Side-chain swaps in a minibinder against a FAS1 domain protein

The target is a FAS1 domain-containing protein from Actinomycetes: MAQDPVATAASNNPLLSTLVTAVKQAGLVDTLNSAQNITVFAPTNDAFAKIPKADLDALLADKAKLTKVLTYHVTPERLAPDALAGTHKTLEGGDLTVTGTTPDFTVNGNSKVLCGNVRTANATVYIVDTVLMPAS

The starting binder has 77 residues: DEELIEIIRERPDELKRLVEESYSPEEAADMRLYHLGAMIYIQNAAENGKDFYESTEMREKMERTRGKLKALVELLR

The two are predicted to dock like this:
């Protein structure tokens, strides 16, 4: 993962395959791979599985909505674990609130970080157990 | 444990499928956490970056499921 940009690195992990499909569907592969110094909150396949199938299919079919959701998972700075707690503005424009301390963080009160500080060439990744939804 | 890591490195999709076919949904979810952590470790260890961490819950679940994964590796041989 450390030598690859973030979307490429995620594509090599079968437990993140739904995220990769979503990123491709939104046309964001190059955007995420070329961004400099971002933090990505990456939901697992199990996190996506918490979304009812019909709702997930509708999300993946709506490129504009999918783009909002995916960019809500990205902040424009690399956040190390000691800087992760607090409120951070996302690329979507809305805020994420992270509570806790290493090794146990929660995002928006309902999404647990399963593992974090995963380094890629351009991003630091925090893998989460629940898909983050922007207020809209 | 080298056999488990080798299977994860070389045949991760087959291991994922076998986990899902062999265990209850609840047990398979915990085993997928082990698989996820091992994939990250493998990818970062090859690049000498070991800065990542696992949550307390993930570490506990990974330790409980290690034996189950080793048993599945025997099926892939």
């Amino acid at each position: 993962m450390a030598q690859d940009p973030v979307a490429t690195a995620a594509s090599n992990n079968p437990l993140l395959s739904t995220l990769v499909t979503a990123v491709k569907q939104a046309g964001l592969v190059d955007t995420l791979n070329s961004a400099q110094n971002i933090t990505v909150f990456a939901p697992t396949n199990d996190a996506f599985a918490k979304i009812p199938k019909a709702d997930l299919d509708a999300l993946l079919a709506d490129k504009a909505k999918l783009t909002k959701v995916l960019t809500y998972h990205v902040t424009p700075e690399r956040l190390a674990p000691d800087a992760l707690a607090g409120t951070h503005k996302t690329l979507e424009g809305g805020d994420l609130t992270v509570t806790g301390t290493t090794p146990d963080f929660t995002v928006n009160g309902n999404s647990k970080v399963l593992c974090g500080n995963v380094r890629t060439a351009n991003a630091t990744v925090y893998i989460v157990d629940t898909v983050l939804m922007p207020a809209s | 444990d080298e056999e488990l890591i080798e299977i994860i490195r070389e045949r991760p999709d087959e291991l994922k499928r076998l986990v899902e076919e062999s265990y209850s949904p609840e047990e398979a979810a915990d085993m997928r956490l082990y698989h996820l952590g091992a994939m990250i470790y493998i990818q970062n260890a090859a690049e000498n970056g070991k800065d990542f961490y696992e949550s307390t819950e993930m570490r506990e679940k990974m330790e409980r499921t290690r034996g189950k994964l080793k048993a599945l590796v025997e099926l892939l041989r």

The site is mostly loop. Binder helices 2 and 3 cover target Asn13, Pro14 and Leu15, with helix 3 also reaching Leu114, Val118 and Ile127. The following binder loop runs along target residues 114 to 119, and helix 4 begins beside target Asp104 and Lys112. All structures and binding outcomes here are computed predictions rather than measured results. Each trial modifies the best design so far, the incumbent, and is compared with it.

The first trial, E54Y in the binder loop, is favored by the calculation and becomes the incumbent. Glutamate only grazes target Pro103, Leu114 and Cys115, whereas tyrosine settles against Cys115. A ring probably suits this nonpolar patch better than a charge.

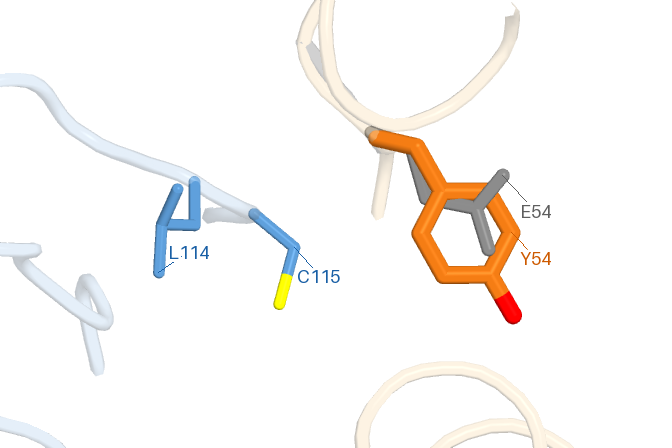
E54Y beside target Leu114 and Cys115, with the old side chain gray, the new one orange and target residues blue. Throughout, dashed lines are the polar contacts of just the one model drawn; the text goes by what most predictions agree on, which may be fewer bonds.

With L36N in helix 3, the modelled interface deteriorates sharply. Leucine bridges target Leu15 and Ile127, and the asparagine variant cannot be placed reliably. A short polar amide presumably fits poorly between those hydrocarbon side chains.

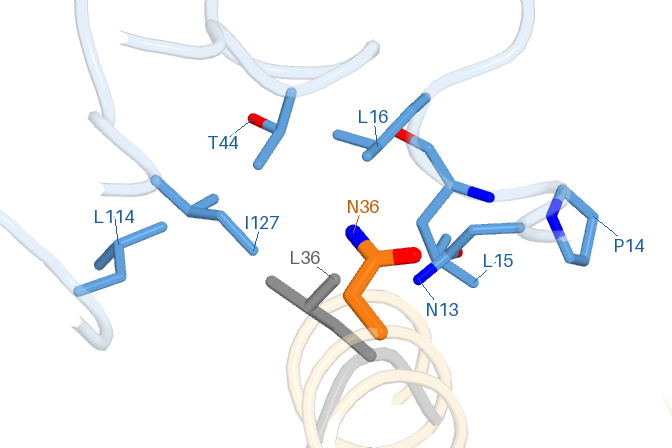
L36N laid onto the incumbent's pose, near target Leu15, Leu114 and Ile127.

R32N, a turn earlier, leaves predicted affinity about level and is not kept. Asparagine retains the contact with target Leu15 but loses arginine's salt bridge to Asp46, suggesting that this ion pair adds little.

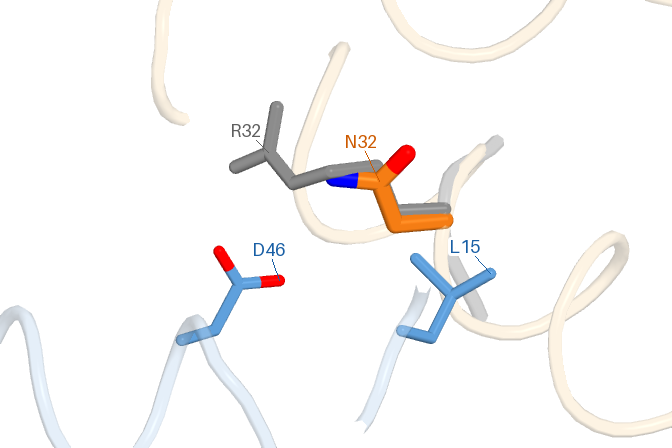
R32N with target Leu15 and Asp46.

The loop swap S55T is strongly disfavored by the calculation. Threonine preserves serine's hydrogen bonds to the backbone of target Leu114 and adds contact with Val113, while binder Met58 leaves target Cys115. The contacts hardly explain so large a penalty, though a branched side chain may strain the loop.

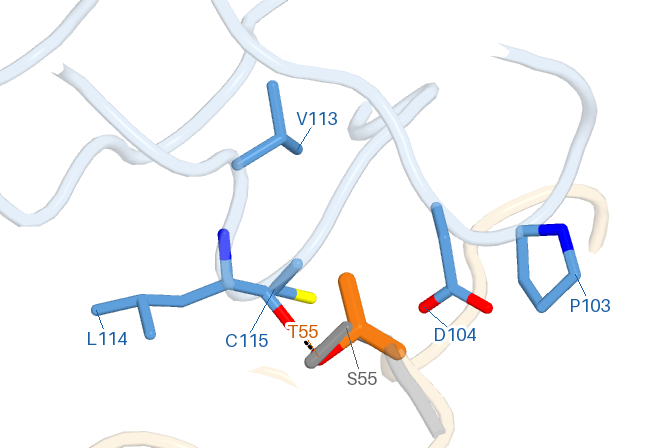
S55T beside target Val113, Leu114 and Cys115.

L36Q is expected to reduce affinity greatly. Glutamine still meets target Leu15 and gains a hydrogen bond to Asp46, but gives up Ile127. The polar bond apparently cannot replace leucine's hydrophobic fit.

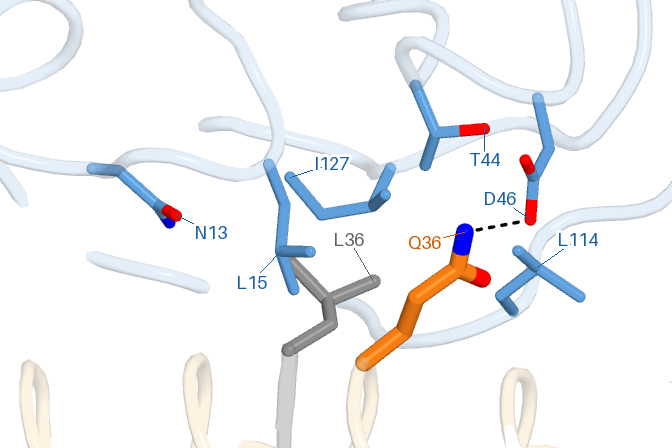
L36Q among target Leu15, Asp46 and Ile127.

Combining Y54W, S55I and E57K where the loop enters helix 4 is heavily disfavored, and no dependable binding geometry emerges from the calculation. Isoleucine brings branching next to target Leu114, and lysine replaces the acid that paired with target Lys112. Either could hurt, as could the larger ring by target Cys115.

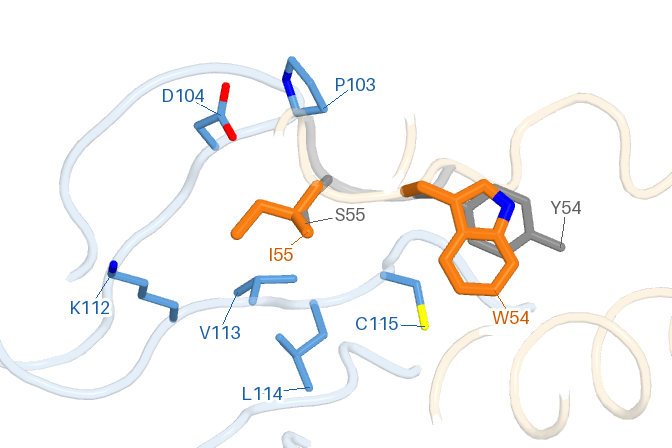
S55I and Y54W near target Val113, Leu114 and Cys115.

Y53S, in the loop, is disfavored by the calculation. Tyrosine lies in a pocket formed by target Pro81, Thr102, Pro103, Phe105, Gly116, Asn117 and Tyr126. Serine keeps only the backbone hydrogen bond to Gly116, so the cost probably comes from emptying that pocket.

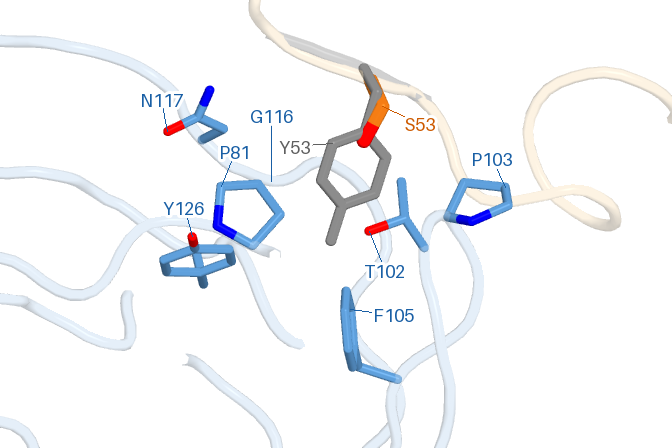
Y53S with target Pro81, Pro103, Phe105 and Tyr126.

S55D, T56P and M58S together are expected to reduce affinity severely, and the complex cannot be modelled with confidence. In the incumbent, Ser55 hydrogen-bonds to target Leu114 and Thr56 to target Asp104, while Met58 covers target Leu114 and Cys115. Aspartate and proline remove hydrogen-bond donors and serine removes nonpolar bulk, but their effects cannot be separated.

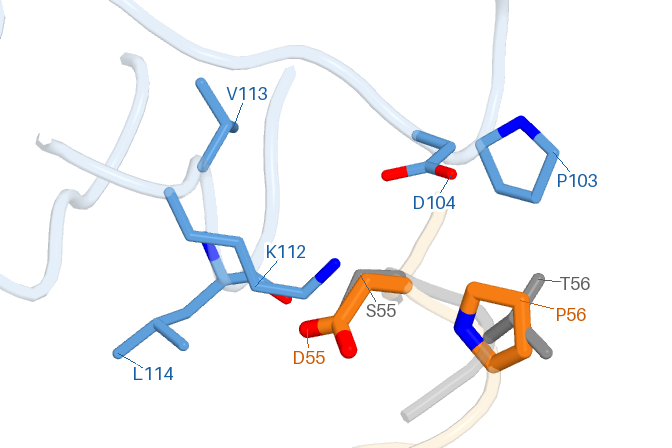
S55D and T56P near target Asp104 and Leu114.

With A29T, Y53R and E57Y, the modelled interface deteriorates. Arginine holds the backbone bond to target Gly116 without filling the pocket, and binder Tyr57 trades the salt bridge with target Lys112 for contact with Leu114. Either loss could matter. Binder position 29, in helix 3, merely skims target Asp46 before and after.

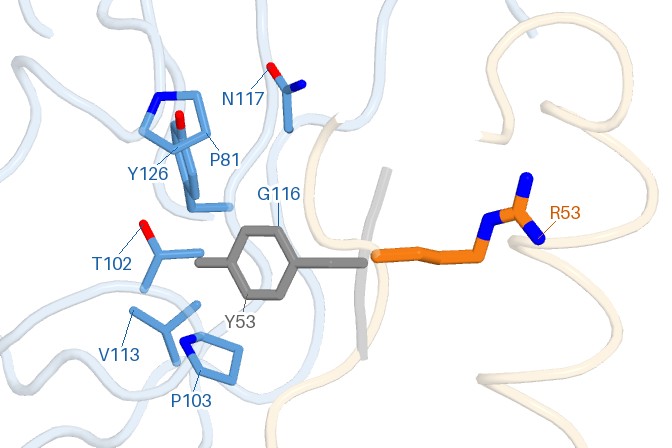
Y53R with target Pro103, Gly116 and Tyr126.

L36Y is disfavored by the calculation. Tyrosine touches target Leu15 but not Ile127, and neighboring binder residues Leu33 and His35 lose their contacts. The ring may be too bulky for the helix to seat properly.

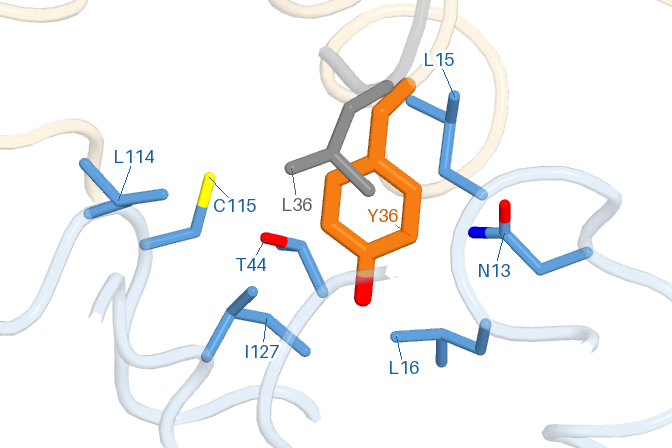
L36Y among target Leu15, Leu114 and Ile127.

F52Y, in the loop, is expected to enhance affinity and is carried forward. Both rings rest against target Val118, and the hydroxyl makes no evident new bond, so the contacts leave this gain unexplained.

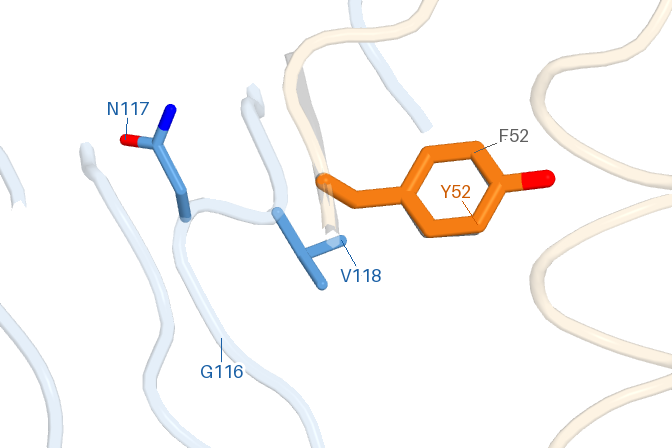
F52Y beside target Gly116, Asn117 and Val118.

With K16I in helix 2 and E47N in the loop, the modelled interface improves, and both swaps stay. Binder Lys16 has no consistent partner, whereas isoleucine lies against target Pro14 and Leu15, a sensible hydrophobic match. Asn47 firms up a marginal contact with target Ala2, so either swap may be responsible.

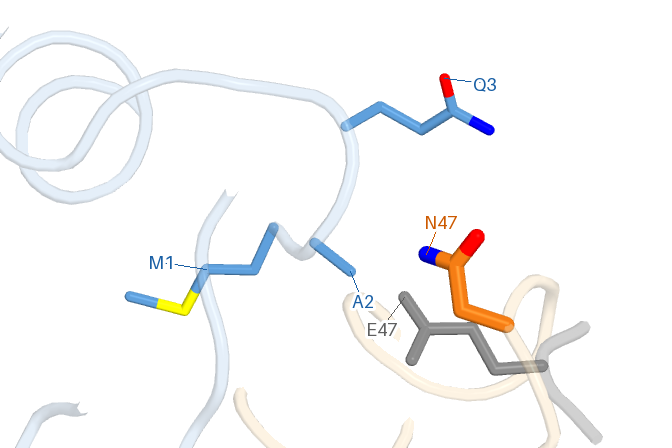
E47N near target Met1, Ala2 and Gln3.

Y53H makes essentially no difference to the calculation, and the incumbent keeps tyrosine. Histidine loses target Pro81, Asn117 and Tyr126 but retains Thr102, Pro103, Phe105 and Gly116. Given the serine and arginine results, an aromatic ring against that part of the pocket seems to be what counts.

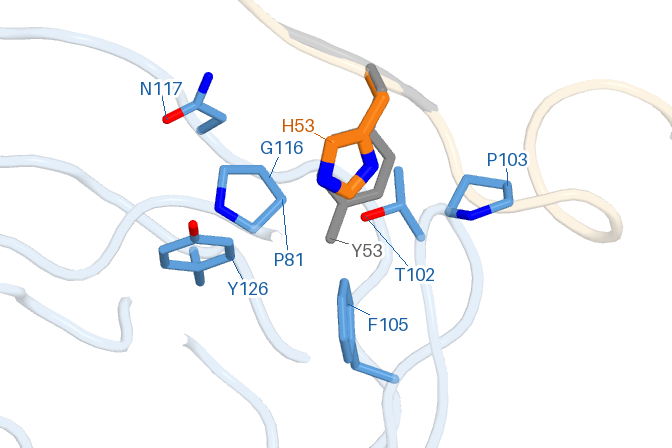
Y53H with target Thr102, Pro103, Phe105 and Gly116.

The helix 3 swaps L33M, H35I and M39Q are favored as a group by the calculation and join the incumbent. Met33 and Ile35 keep their predecessors' target partners, Leu114 and Leu15 respectively. Gln39 stays against target Pro14 and turns a simple contact with Asn13 into a hydrogen bond. That bond or a more hydrophobic cover for Leu15 could explain the gain, but none of these swaps is tested alone.

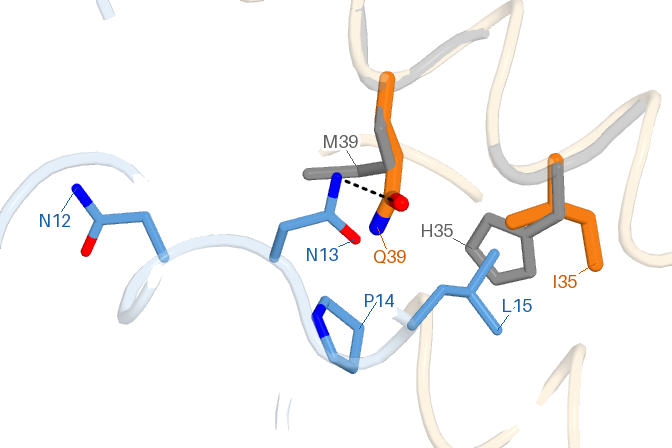
M39Q and H35I along target Asn13, Pro14 and Leu15.

I40T and Q43D in helix 3, together with Y52T in the loop, are expected to reduce affinity. Binder Thr40 keeps target Val118 and picks up Cys115 but no longer reaches Ile127. Binder Thr52 lets go of target Val118 and only brushes Gly116 and Asn117, while position 43 stays against target Met1. Thinner nonpolar cover over Val118 and Ile127 is a likely cause, though no single swap can be blamed.

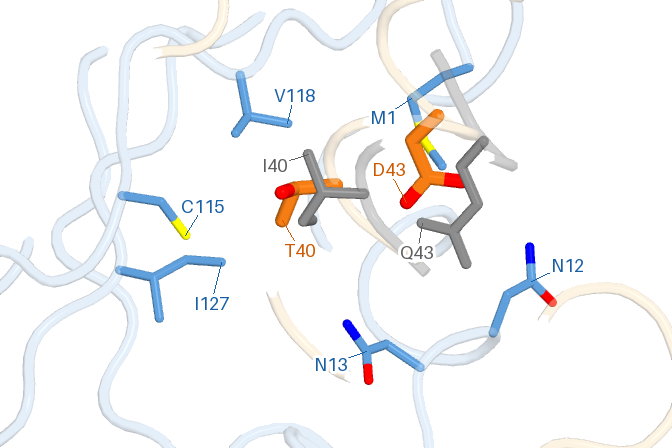
I40T and Q43D with target Met1, Cys115, Val118 and Ile127.

R32K is about neutral for predicted affinity and is not adopted. Lysine reproduces both the contact with target Leu15 and the salt bridge to Asp46, consistent with a tolerant position.

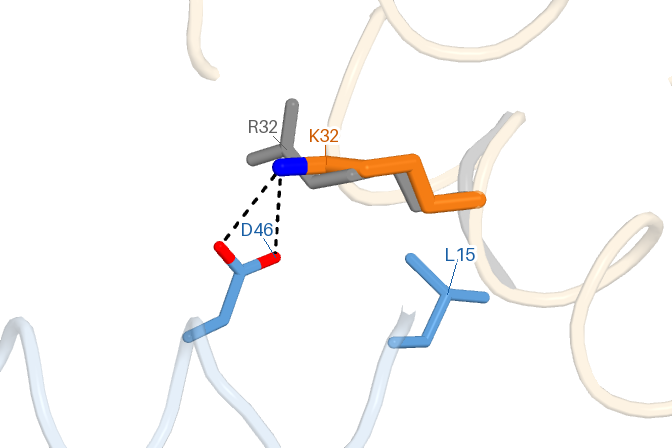
R32K with target Leu15 and Asp46.

From I35R, in helix 3, a large drop in affinity is expected. Arginine still reaches target Leu15, but binder Pro12 and Ile16 lose their hold on the target's Pro14–Leu15 segment. A long, charged side chain may disturb this hydrophobic cluster and displace helix 2.

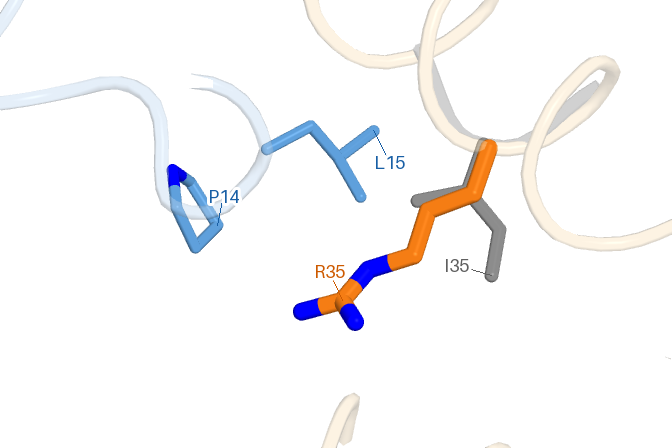
I35R beside target Pro14 and Leu15.

D13E in helix 2, with Q39F and I40E in helix 3, is disfavored by the calculation. Binder Glu13 gains firmer contact with target Pro14, and Phe39 spreads over target Asn12 to Pro14 but forfeits the hydrogen bond to Asn13. Binder Glu40 bonds to that asparagine instead, keeping target Ile127 and losing Val118. A carboxylate on this nonpolar surface is a plausible cost, although the trial does not isolate it.

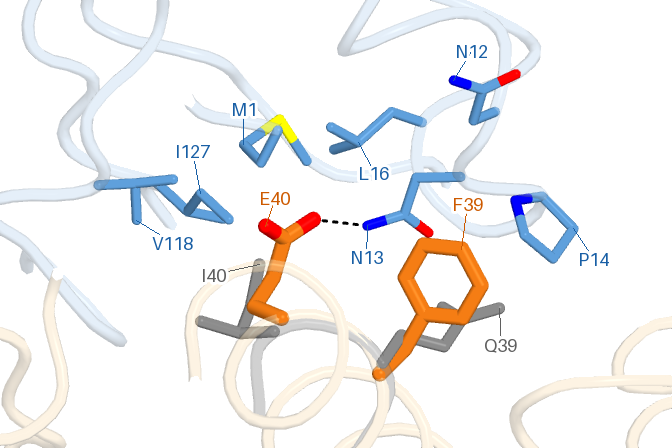
I40E and Q39F near target Asn13, Pro14, Val118 and Ile127.

When L36V in helix 3 is paired with M58F in helix 4, the modelled interface deteriorates badly. The incumbent's Leu36 rests on target Ile127, whereas the shorter valine meets Leu15 instead. Binder Phe58 keeps methionine's contact with target Leu114 but drops Cys115. Losing Ile127 echoes the glutamine and tyrosine variants at position 36, but the phenylalanine may share in the cost.

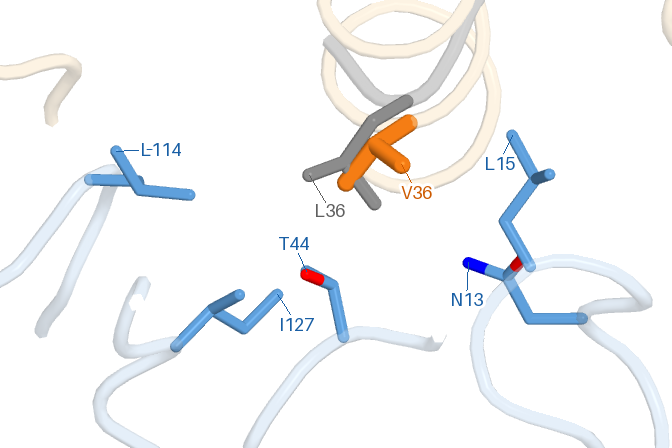
L36V among target Leu15, Leu114 and Ile127.

The best design overall carries K16I, L33M, H35I, M39Q, E47N, F52Y and E54Y. The calculation ranks it far above the start and models its interface with confidence. Its sequence is: DEELIEIIRERPDELIRLVEESYSPEEAADMRMYILGAQIYIQNAANNGKDYYYSTEMREKMERTRGKLKALVELLR

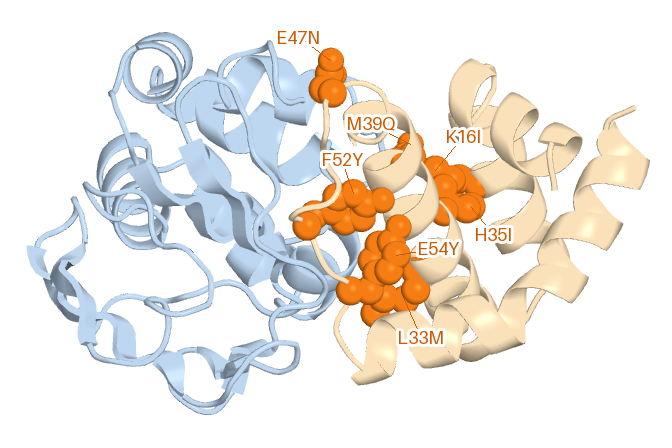
The final complex, with the target pale blue, the binder pale orange and the side chains that differ from the start as orange spheres.

For this target, the predictions favor a binder anchored at positions 36, 53 and 55. Position 36 does best with leucine reaching target Ile127. Position 53 needs an aromatic ring, tyrosine or histidine, against target Pro103 and Phe105. Position 55 prefers a small serine bonded to the backbone of target Leu114, and even threonine is costly there.

Around these anchors, the favored designs put hydrophobic side chains at binder positions 16 and 35 over target Pro14 and Leu15, isoleucine at 40 across target Val118 and Ile127, and tyrosines at 52 and 54. They also carry Gln39 bonded to target Asn13 and retain Thr56, Glu57 and Met58 in helix 4, although several of these preferences rest only on combined swaps. The salt bridge from binder position 32 appears optional. The predictions argue against polar or oversized residues at 36, branching at 55, an empty pocket at 53, arginine at 35 and, less certainly, polar or charged side chains at 40.